The target is a phosphatidic acid phosphatase type 2/haloperoxidase domain-containing protein.

Target sequence: MTCKATCLFLSFTIYALLLLKPAQAQPGVVVTPNNDTVTYRVPVSTLIAGKTFDDRIMVSLARNRTPEGTGFYYFMSKTNIYGNALVPAGLLIGGALNHDKEMRQNALYVASSSVFSYGAVLLIKRLIKRPRPFRGNFRIIPVYIAGDYSFPSGHSSSSVTTATALSLAYPKWYVIAPAALWASSVAYSRMYLGLHYPSDVATGTLMGAGTAVYFNTIRKRVQ

Starting nanobody, numbered sequentially along the chain: QVQLVESGGALVQPGGSLRLSCAASGFTFKDYLMRWYRQAPGKEREWVATITPGFGSTAYEDSVKGRFTISRDDARNTVYLQMNSLKPEDTAVYYCAKVSLYYFDEKDMESWGQGTQVTVSS

Here is the predicted structure of the unmutated complex.
Amino acid sequence: MTCKATCLFLSFTIYALLLLKPAQAQPGVVVTPNNDTVTYRVPVSTLIAGKTFDDRIMVSLARNRTPEGTGFYYFMSKTNIYGNALVPAGLLIGGALNHDKEMRQNALYVASSSVFSYGAVLLIKRLIKRPRPFRGNFRIIPVYIAGDYSFPSGHSSSSVTTATALSLAYPKWYVIAPAALWASSVAYSRMYLGLHYPSDVATGTLMGAGTAVYFNTIRKRVQ
Amino acid sequence: QVQLVESGGALVQPGGSLRLSCAASGFTFKDYLMRWYRQAPGKEREWVATITPGFGSTAYEDSVKGRFTISRDDARNTVYLQMNSLKPEDTAVYYCAKVSLYYFDEKDMESWGQGTQVTVSS
Repeated sequence: MTCKATCLFLSFTIYALLLLKPAQAQPGVVVTPNNDTVTYRVPVSTLIAGKTFDDRIMVSLARNRTPEGTGFYYFMSKTNIYGNALVPAGLLIGGALNHDKEMRQNALYVASSSVFSYGAVLLIKRLIKRPRPFRGNFRIIPVYIAGDYSFPSGHSSSSVTTATALSLAYPKWYVIAPAALWASSVAYSRMYLGLHYPSDVATGTLMGAGTAVYFNTIRKRVQ
Repeated sequence: QVQLVESGGALVQPGGSLRLSCAASGFTFKDYLMRWYRQAPGKEREWVATITPGFGSTAYEDSVKGRFTISRDDARNTVYLQMNSLKPEDTAVYYCAKVSLYYFDEKDMESWGQGTQVTVSS
């Protein structure tokens, strides 16, 4: 089981990385007051032509975005740090108050998984240096601007790590369902807000789930 | 009617500083993303800087990062571009643009002004 999960994670991660394409320059389009179209140049490294799957999905989301959806997904995106902190903190405190050693071990499992996942994202961002969608495709309008690299999505990775780790430690429907809904909403919010490509989110999600599964083998050996 | 009026363009010496202003009217300024563009003679128009609504997160084109600062004053419906350490290659007409977060048609995505000339003499 552990070897199969690790092999599938590595295989899919490698495959997803091979699907990434170099950014290409794409002219922006501005319409003048007299309805003329004026083109402008953006840096070559910041753009994949608007024909890729990633670009088509991001443009579709931008065109269908609403103020109500923006408010909701902005809120969901902001819950990322709180979920990642409060889940292991709650397990640690609850385990301490109830003299539950297993719960405290599960708190450490969730926290260490999330920290490792976040660290891996930071490393990969510095190695790959993928520009964010809004830097090269002006049809993709960001709700706010994050200053780091796009690949992979840190919100997606860390939220999925926390949700998956919690679900593996407490495999009850009333834990799994809310955790999965939360992490899915956080991951989707990154595309909806114009901040990450689908491939960033997919890779982050797989890294997050894989991290939780791998650390679960360590947790089981200690318990 | 949307209006964007750029001002503050001038002739400056290399290494000098200049502050551009863009006064906006005809829309709810605080809700819109604002951009600066520039167009040098014989070249395509290029993006310079972006500022989002609200708390105003910013992004810059690599050649101007560290030298230029975009800011906004929602009370005065004005976006600014502070340009420091000016170089001859910064010589261009500078345009501000209003960018809609919610658009259906690409022609409605951006509106821009008439521009202001910045000349950095070598």

All structures and binding effects here are computed rather than measured, and may be mistaken.

## Trial 1: T52G/L101P

The binder's Thr52 (CDR2) rests against target Tyr144 and Ile145, while Leu101 (CDR3) contacts target Ile141 and hydrogen-bonds through its backbone to Arg65. From what the model says, T52G/L101P likely diminishes binding greatly relative to the start. No reliable binding mode emerges. Glycine removes a contact surface and proline constrains the backbone, so either could be responsible.

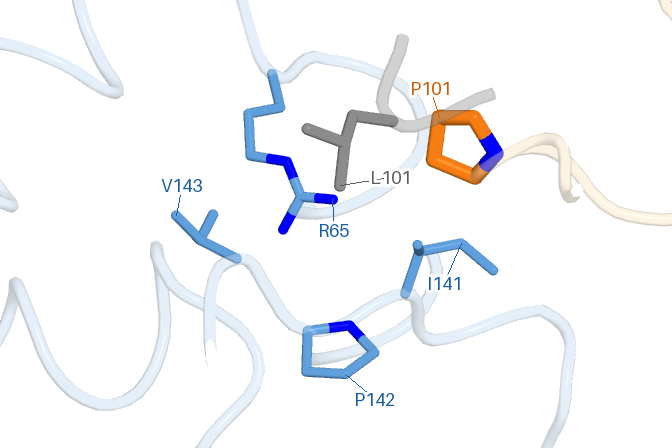
L101P laid onto the earlier pose, with the old side chain gray, the new one orange, and target Arg65, Ile141, Pro142 and Val143 blue. The close-ups each come from a single predicted structure, whose polar contacts are dashed; a bond that most other predictions lack is treated as absent in the text.

## Trial 2: T58K/L101G

The binder's Thr58 (CDR2) only grazes target Ile145, and Leu101 again starts beside target Arg65 and Ile141. Against the running best, still the starting design, the T58K/L101G variant loses heavily on predicted affinity. Its placement is uncertain. Glycine, like proline, gives up leucine's branched hydrophobic side chain, a plausible cost in both trials.

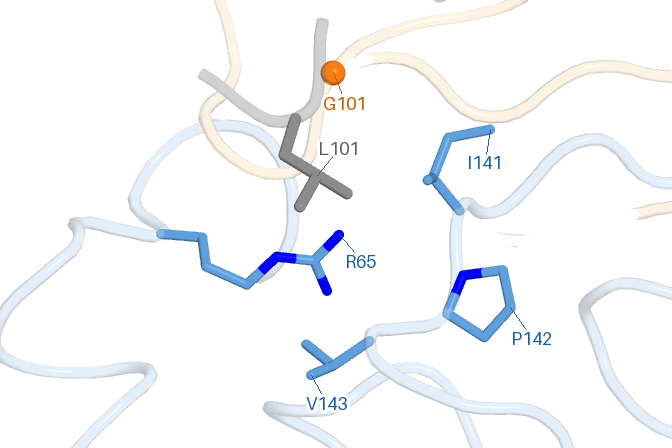
L101G beside target Arg65, Ile141, Pro142 and Val143.

## Trial 3: F55L/T58K

In CDR2, Phe55 has no steady partner and Thr58 brushes target Ile145. There is reason to expect that F55L/T58K makes binding stronger, and this variant becomes the running best. The binder shifts: Leu55 lightly meets target Tyr74, Lys58 stays marginal, and Ser57 loses its hydrogen bond to the target's Ile145 backbone. These contacts do not explain the gain, but the tolerance of Lys58 points to L101G as the liability in trial 2.

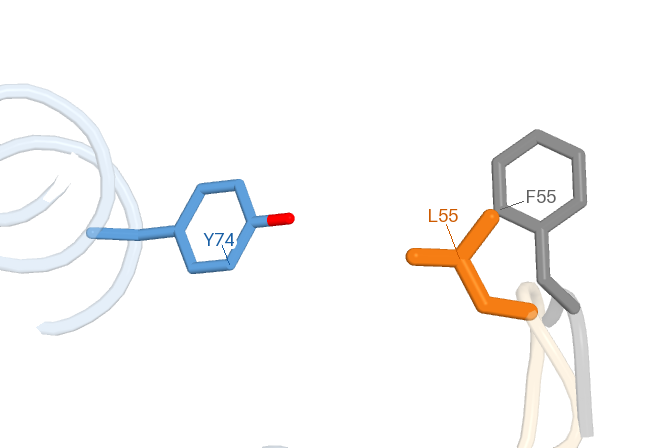
F55L beside target Tyr74.

## Trial 4: G54R/M109Y

The binder's Gly54 (CDR2) makes no lasting contact, and Met109 (CDR3) skims target Phe138. The predicted binding outcome for G54R/M109Y, compared with the running best, is a wash, and neither substitution is kept. In a shifted pose, Tyr109 lies against target Phe138 and hydrogen-bonds to its backbone, Leu55 meets target Tyr144, and Arg54 remains unengaged. The cost of stripping water from the polar groups may offset the added contacts.

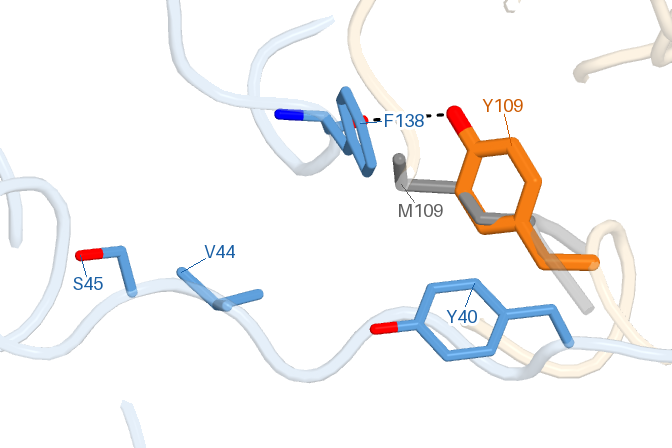
M109Y with target Tyr40, Val44, Ser45 and Phe138.

## Trial 5: L33I/E110D

The binder's Leu33 (CDR1) sits against target Pro142, and Glu110 (CDR3) against target Val44. From what the model says, L33I/E110D likely diminishes binding sharply. No dependable complex is predicted. Both substitutions preserve chemical character, which suggests that branching or reach matters at one or both sites.

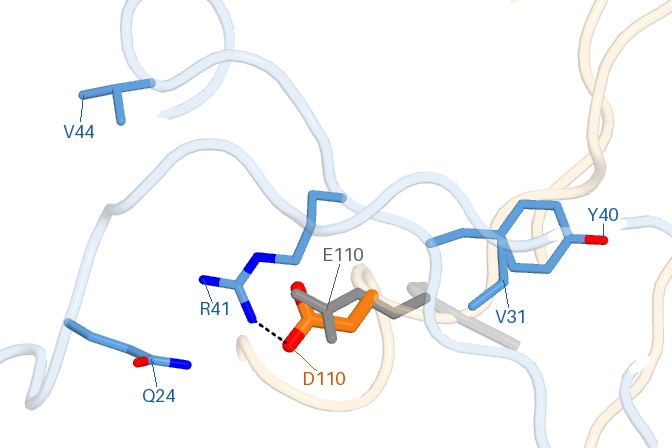
E110D with target Gln24, Val31, Tyr40, Arg41 and Val44.

## Trial 6: R35H/V99T

The binder's Arg35 (CDR1) lies along target Phe138 and hydrogen-bonds to its backbone, while Val99 (CDR3) contacts target Ile141. Against the running best, the R35H/V99T variant loses by a wide margin on predicted affinity. Its contacts cannot be assigned. Histidine may fall short of the backbone, and threonine would bring a hydroxyl to a nonpolar surface.

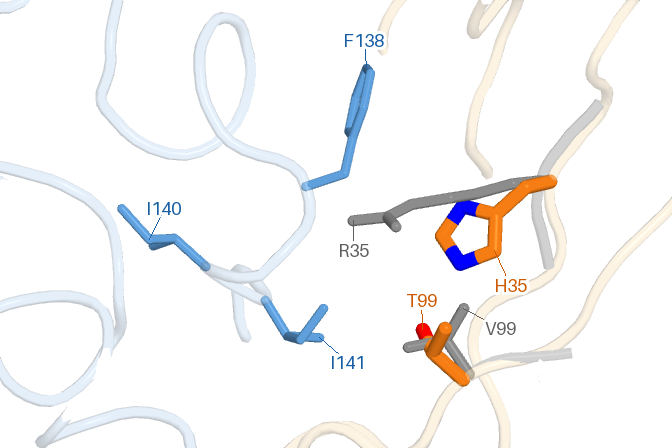
R35H/V99T laid onto the earlier pose, with target Phe138, Ile140 and Ile141.

## Trial 7: R35I/S57Q

Arg35, the binder's partner for target Phe138, now changes alongside Ser57 (CDR2), which touches target Tyr144 and Ile145. There is reason to expect that R35I/S57Q makes binding much weaker. The model settles on no clear arrangement. An isoleucine side chain cannot replace arginine's hydrogen bond, and glutamine may crowd the target loop.

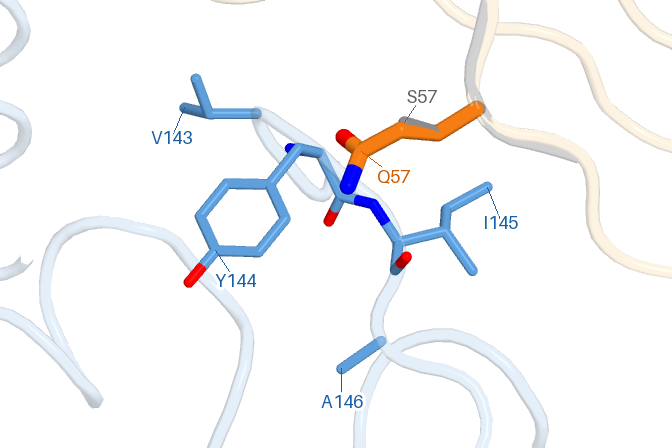
S57Q laid onto the earlier pose, with target Val143, Tyr144, Ile145 and Ala146.

## Trial 8: K58I/E106H

The binder's Lys58 grazes target Ile145, while Glu106 (CDR3) lies against target Arg139 in a salt bridge. The computed binding outcome for K58I/E106H, relative to the running best, is a large loss. The bound geometry is unresolved. Losing the charge pair seems the likelier cause, although K58I may contribute.

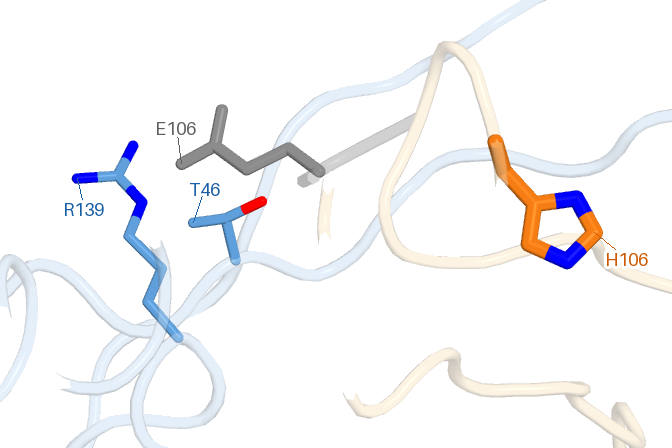
E106H laid onto the earlier pose, with target Thr46 and Arg139.

## Trial 9: S57F/S100D

The binder's Ser57 adjoins target Tyr144 and Ile145, and Ser100 (CDR3) just reaches target Ile141. From what the model says, S57F/S100D likely diminishes binding severely. No trustworthy pose results. Phenylalanine may be too bulky, and aspartate may place an unpaired charge beside a hydrophobic side chain.

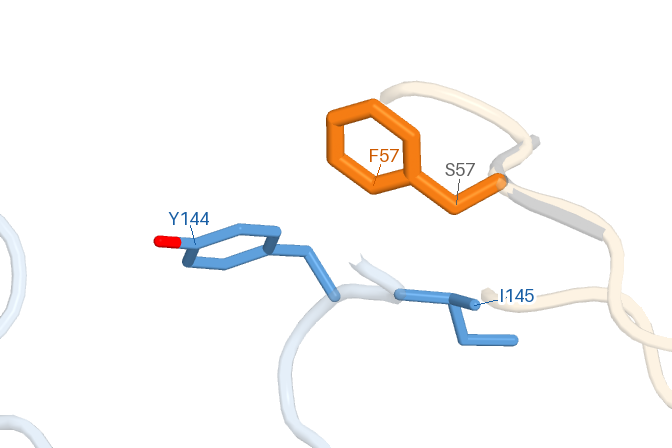
S57F laid onto the earlier pose, with target Tyr144 and Ile145.

## Trial 10: L33E/E106Y

The binder's Leu33 covers target Pro142, and Glu106 pairs with target Arg139. Against the running best, the L33E/E106Y variant loses heavily on modelled affinity. It cannot be placed reliably. One substitution adds charge at a nonpolar contact and the other removes it from a salt bridge, so both are plausible liabilities.

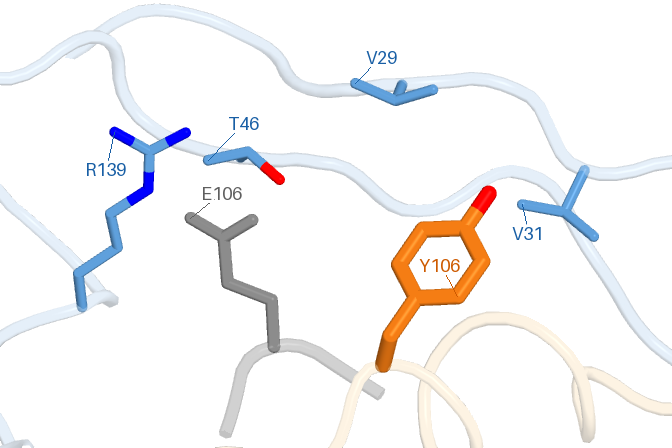
E106Y laid onto the earlier pose, with target Val29, Val31, Thr46 and Arg139.

## Trial 11: T50M/F104S

The binder's Thr50 (CDR2) scarcely reaches target Ile145. Its Phe104 (CDR3) contacts target Ala62, Arg139 and Ile141 and shares a backbone hydrogen bond with Ala62. There is reason to expect that T50M/F104S makes binding stronger, and both substitutions join the running best.

The pose shifts, and Met50 nestles against target Phe134, Pro142 and Ile145. The Ser104 backbone hydrogen-bonds to target Arg63, and Ser57 regains its bond to the target's Ile145 backbone. Long, flexible methionine probably fills hydrophobic space that threonine leaves open, though neither substitution is tested alone.

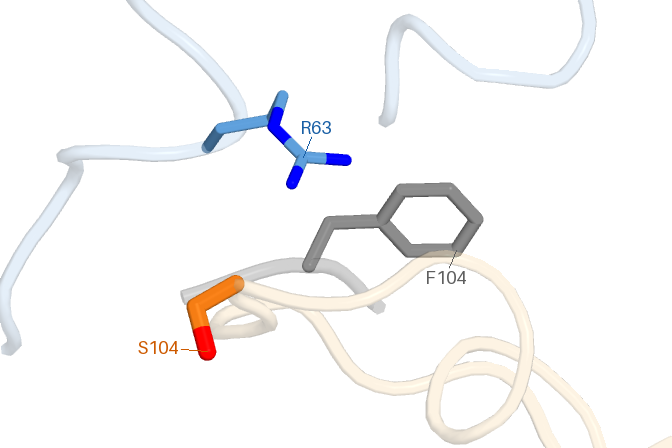
F104S beside target Arg63, with the old binder laid onto the new pose.

## Trial 12: A59V/Y102M

The binder's Ala59 (CDR2) touches target Ile145. Its Tyr102 (CDR3) spreads across target Arg65, Thr66, Pro67 and Thr70, hydrogen-bonding to the last. The predicted binding outcome for A59V/Y102M, against the new running best, is a large loss. No convincing complex emerges. Methionine lacks tyrosine's ring and hydroxyl, which probably matters, and valine may overfill alanine's space.

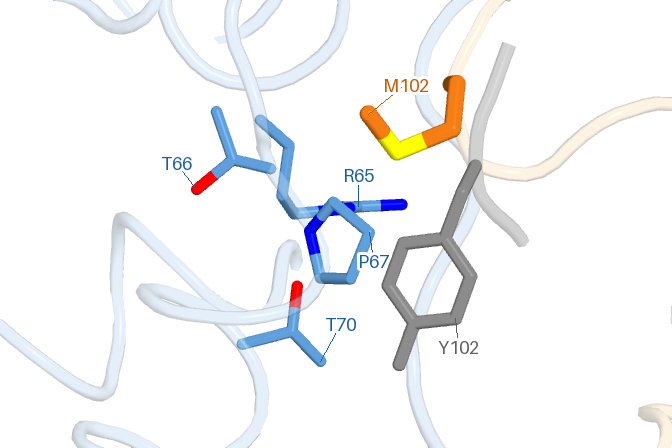
Y102M with target Arg65, Thr66, Pro67 and Thr70.

## Trial 13: S57E/E106D

The binder's Ser57 touches target Ile145 and bonds to its backbone, while Glu106 lies against target Arg139 in their salt bridge. From what the model says, S57E/E106D likely diminishes binding greatly.

Glu57 keeps the hydrogen bond and also meets target Tyr144, and Asp106 forms salt bridges with target Arg63 and Arg139. However, the binder moves, separating its Thr52 from target Tyr144 and breaking the bond from Ser104 to target Arg63. The shorter acid or the larger residue 57 may force an adjustment that costs more than the added salt bridge returns.

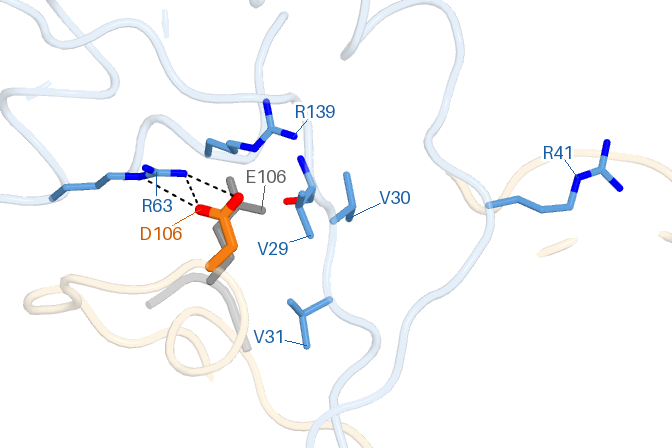
E106D with nearby target residues, including Arg41, Arg63 and Arg139.

## Trial 14: M50T/T52L

In CDR2, Met50 contacts target Phe134, Pro142 and Ile145, and Thr52 contacts target Tyr144 and Ile145. Against the running best, the M50T/T52L variant loses by a wide margin on predicted affinity. Leu52 keeps the same partners, but Thr50 has no steady contact. As the pose shifts, Leu33 leaves target Pro142 and Ser57 loses its hydrogen bond. This fits a packing role for Met50, although leucine's bulk may also displace the binder.

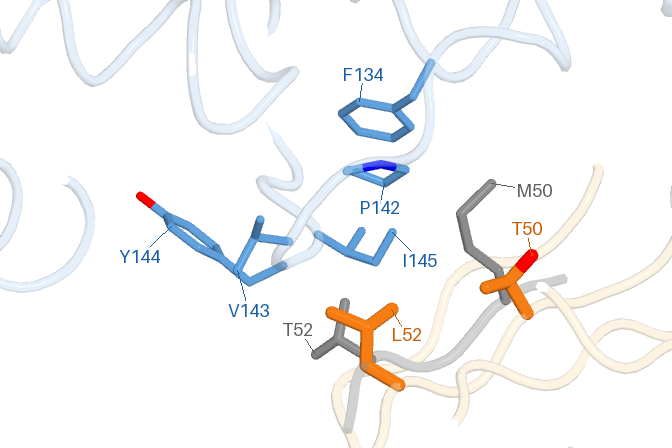
M50T/T52L with target Phe134, Pro142, Val143, Tyr144 and Ile145.

## What the predictions favor

The best design overall comes from trial 11. It carries T50M/F55L/T58K/F104S and is predicted to bind far better than the start.

Final sequence: QVQLVESGGALVQPGGSLRLSCAASGFTFKDYLMRWYRQAPGKEREWVAMITPGLGSKAYEDSVKGRFTISRDDARNTVYLQMNSLKPEDTAVYYCAKVSLYYSDEKDMESWGQGTQVTVSS

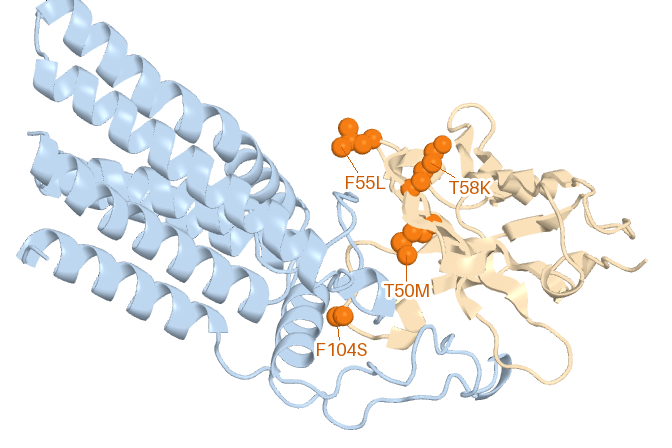
The whole final complex, with the target pale blue, the binder pale orange, and side chains that differ from the start as orange spheres.

The predictions favor close nonpolar coverage of target Phe134, Ile141, Pro142 and Ile145, supplied by the binder's Leu33, Met50, Val99 and Leu101, with small side chains at 52, 57 and 59. Around this patch they favor polar residues of suitable reach: Arg35 for the target's Phe138 backbone, Glu106 for target Arg139, and aromatic Tyr102 for the target surface around Pro67 and Thr70. The binder's Tyr103 contacts target Arg63 and Arg139, and its framework Trp47, Tyr60 and Asp62 engage target Arg135, but no trial varies these positions.

Binder positions 54, 55, 58, 104 and 109 accept at least some change. Because all substitutions come in pairs, individual liabilities remain inferences. The predictions argue against glycine or proline at 101, added bulk at 57, charge beside the hydrophobic patch, and replacing Leu33, Arg35, Tyr102 or Glu106. Even a chemically similar residue or an extra salt bridge appears to be a poor trade when it disturbs the neighboring contacts.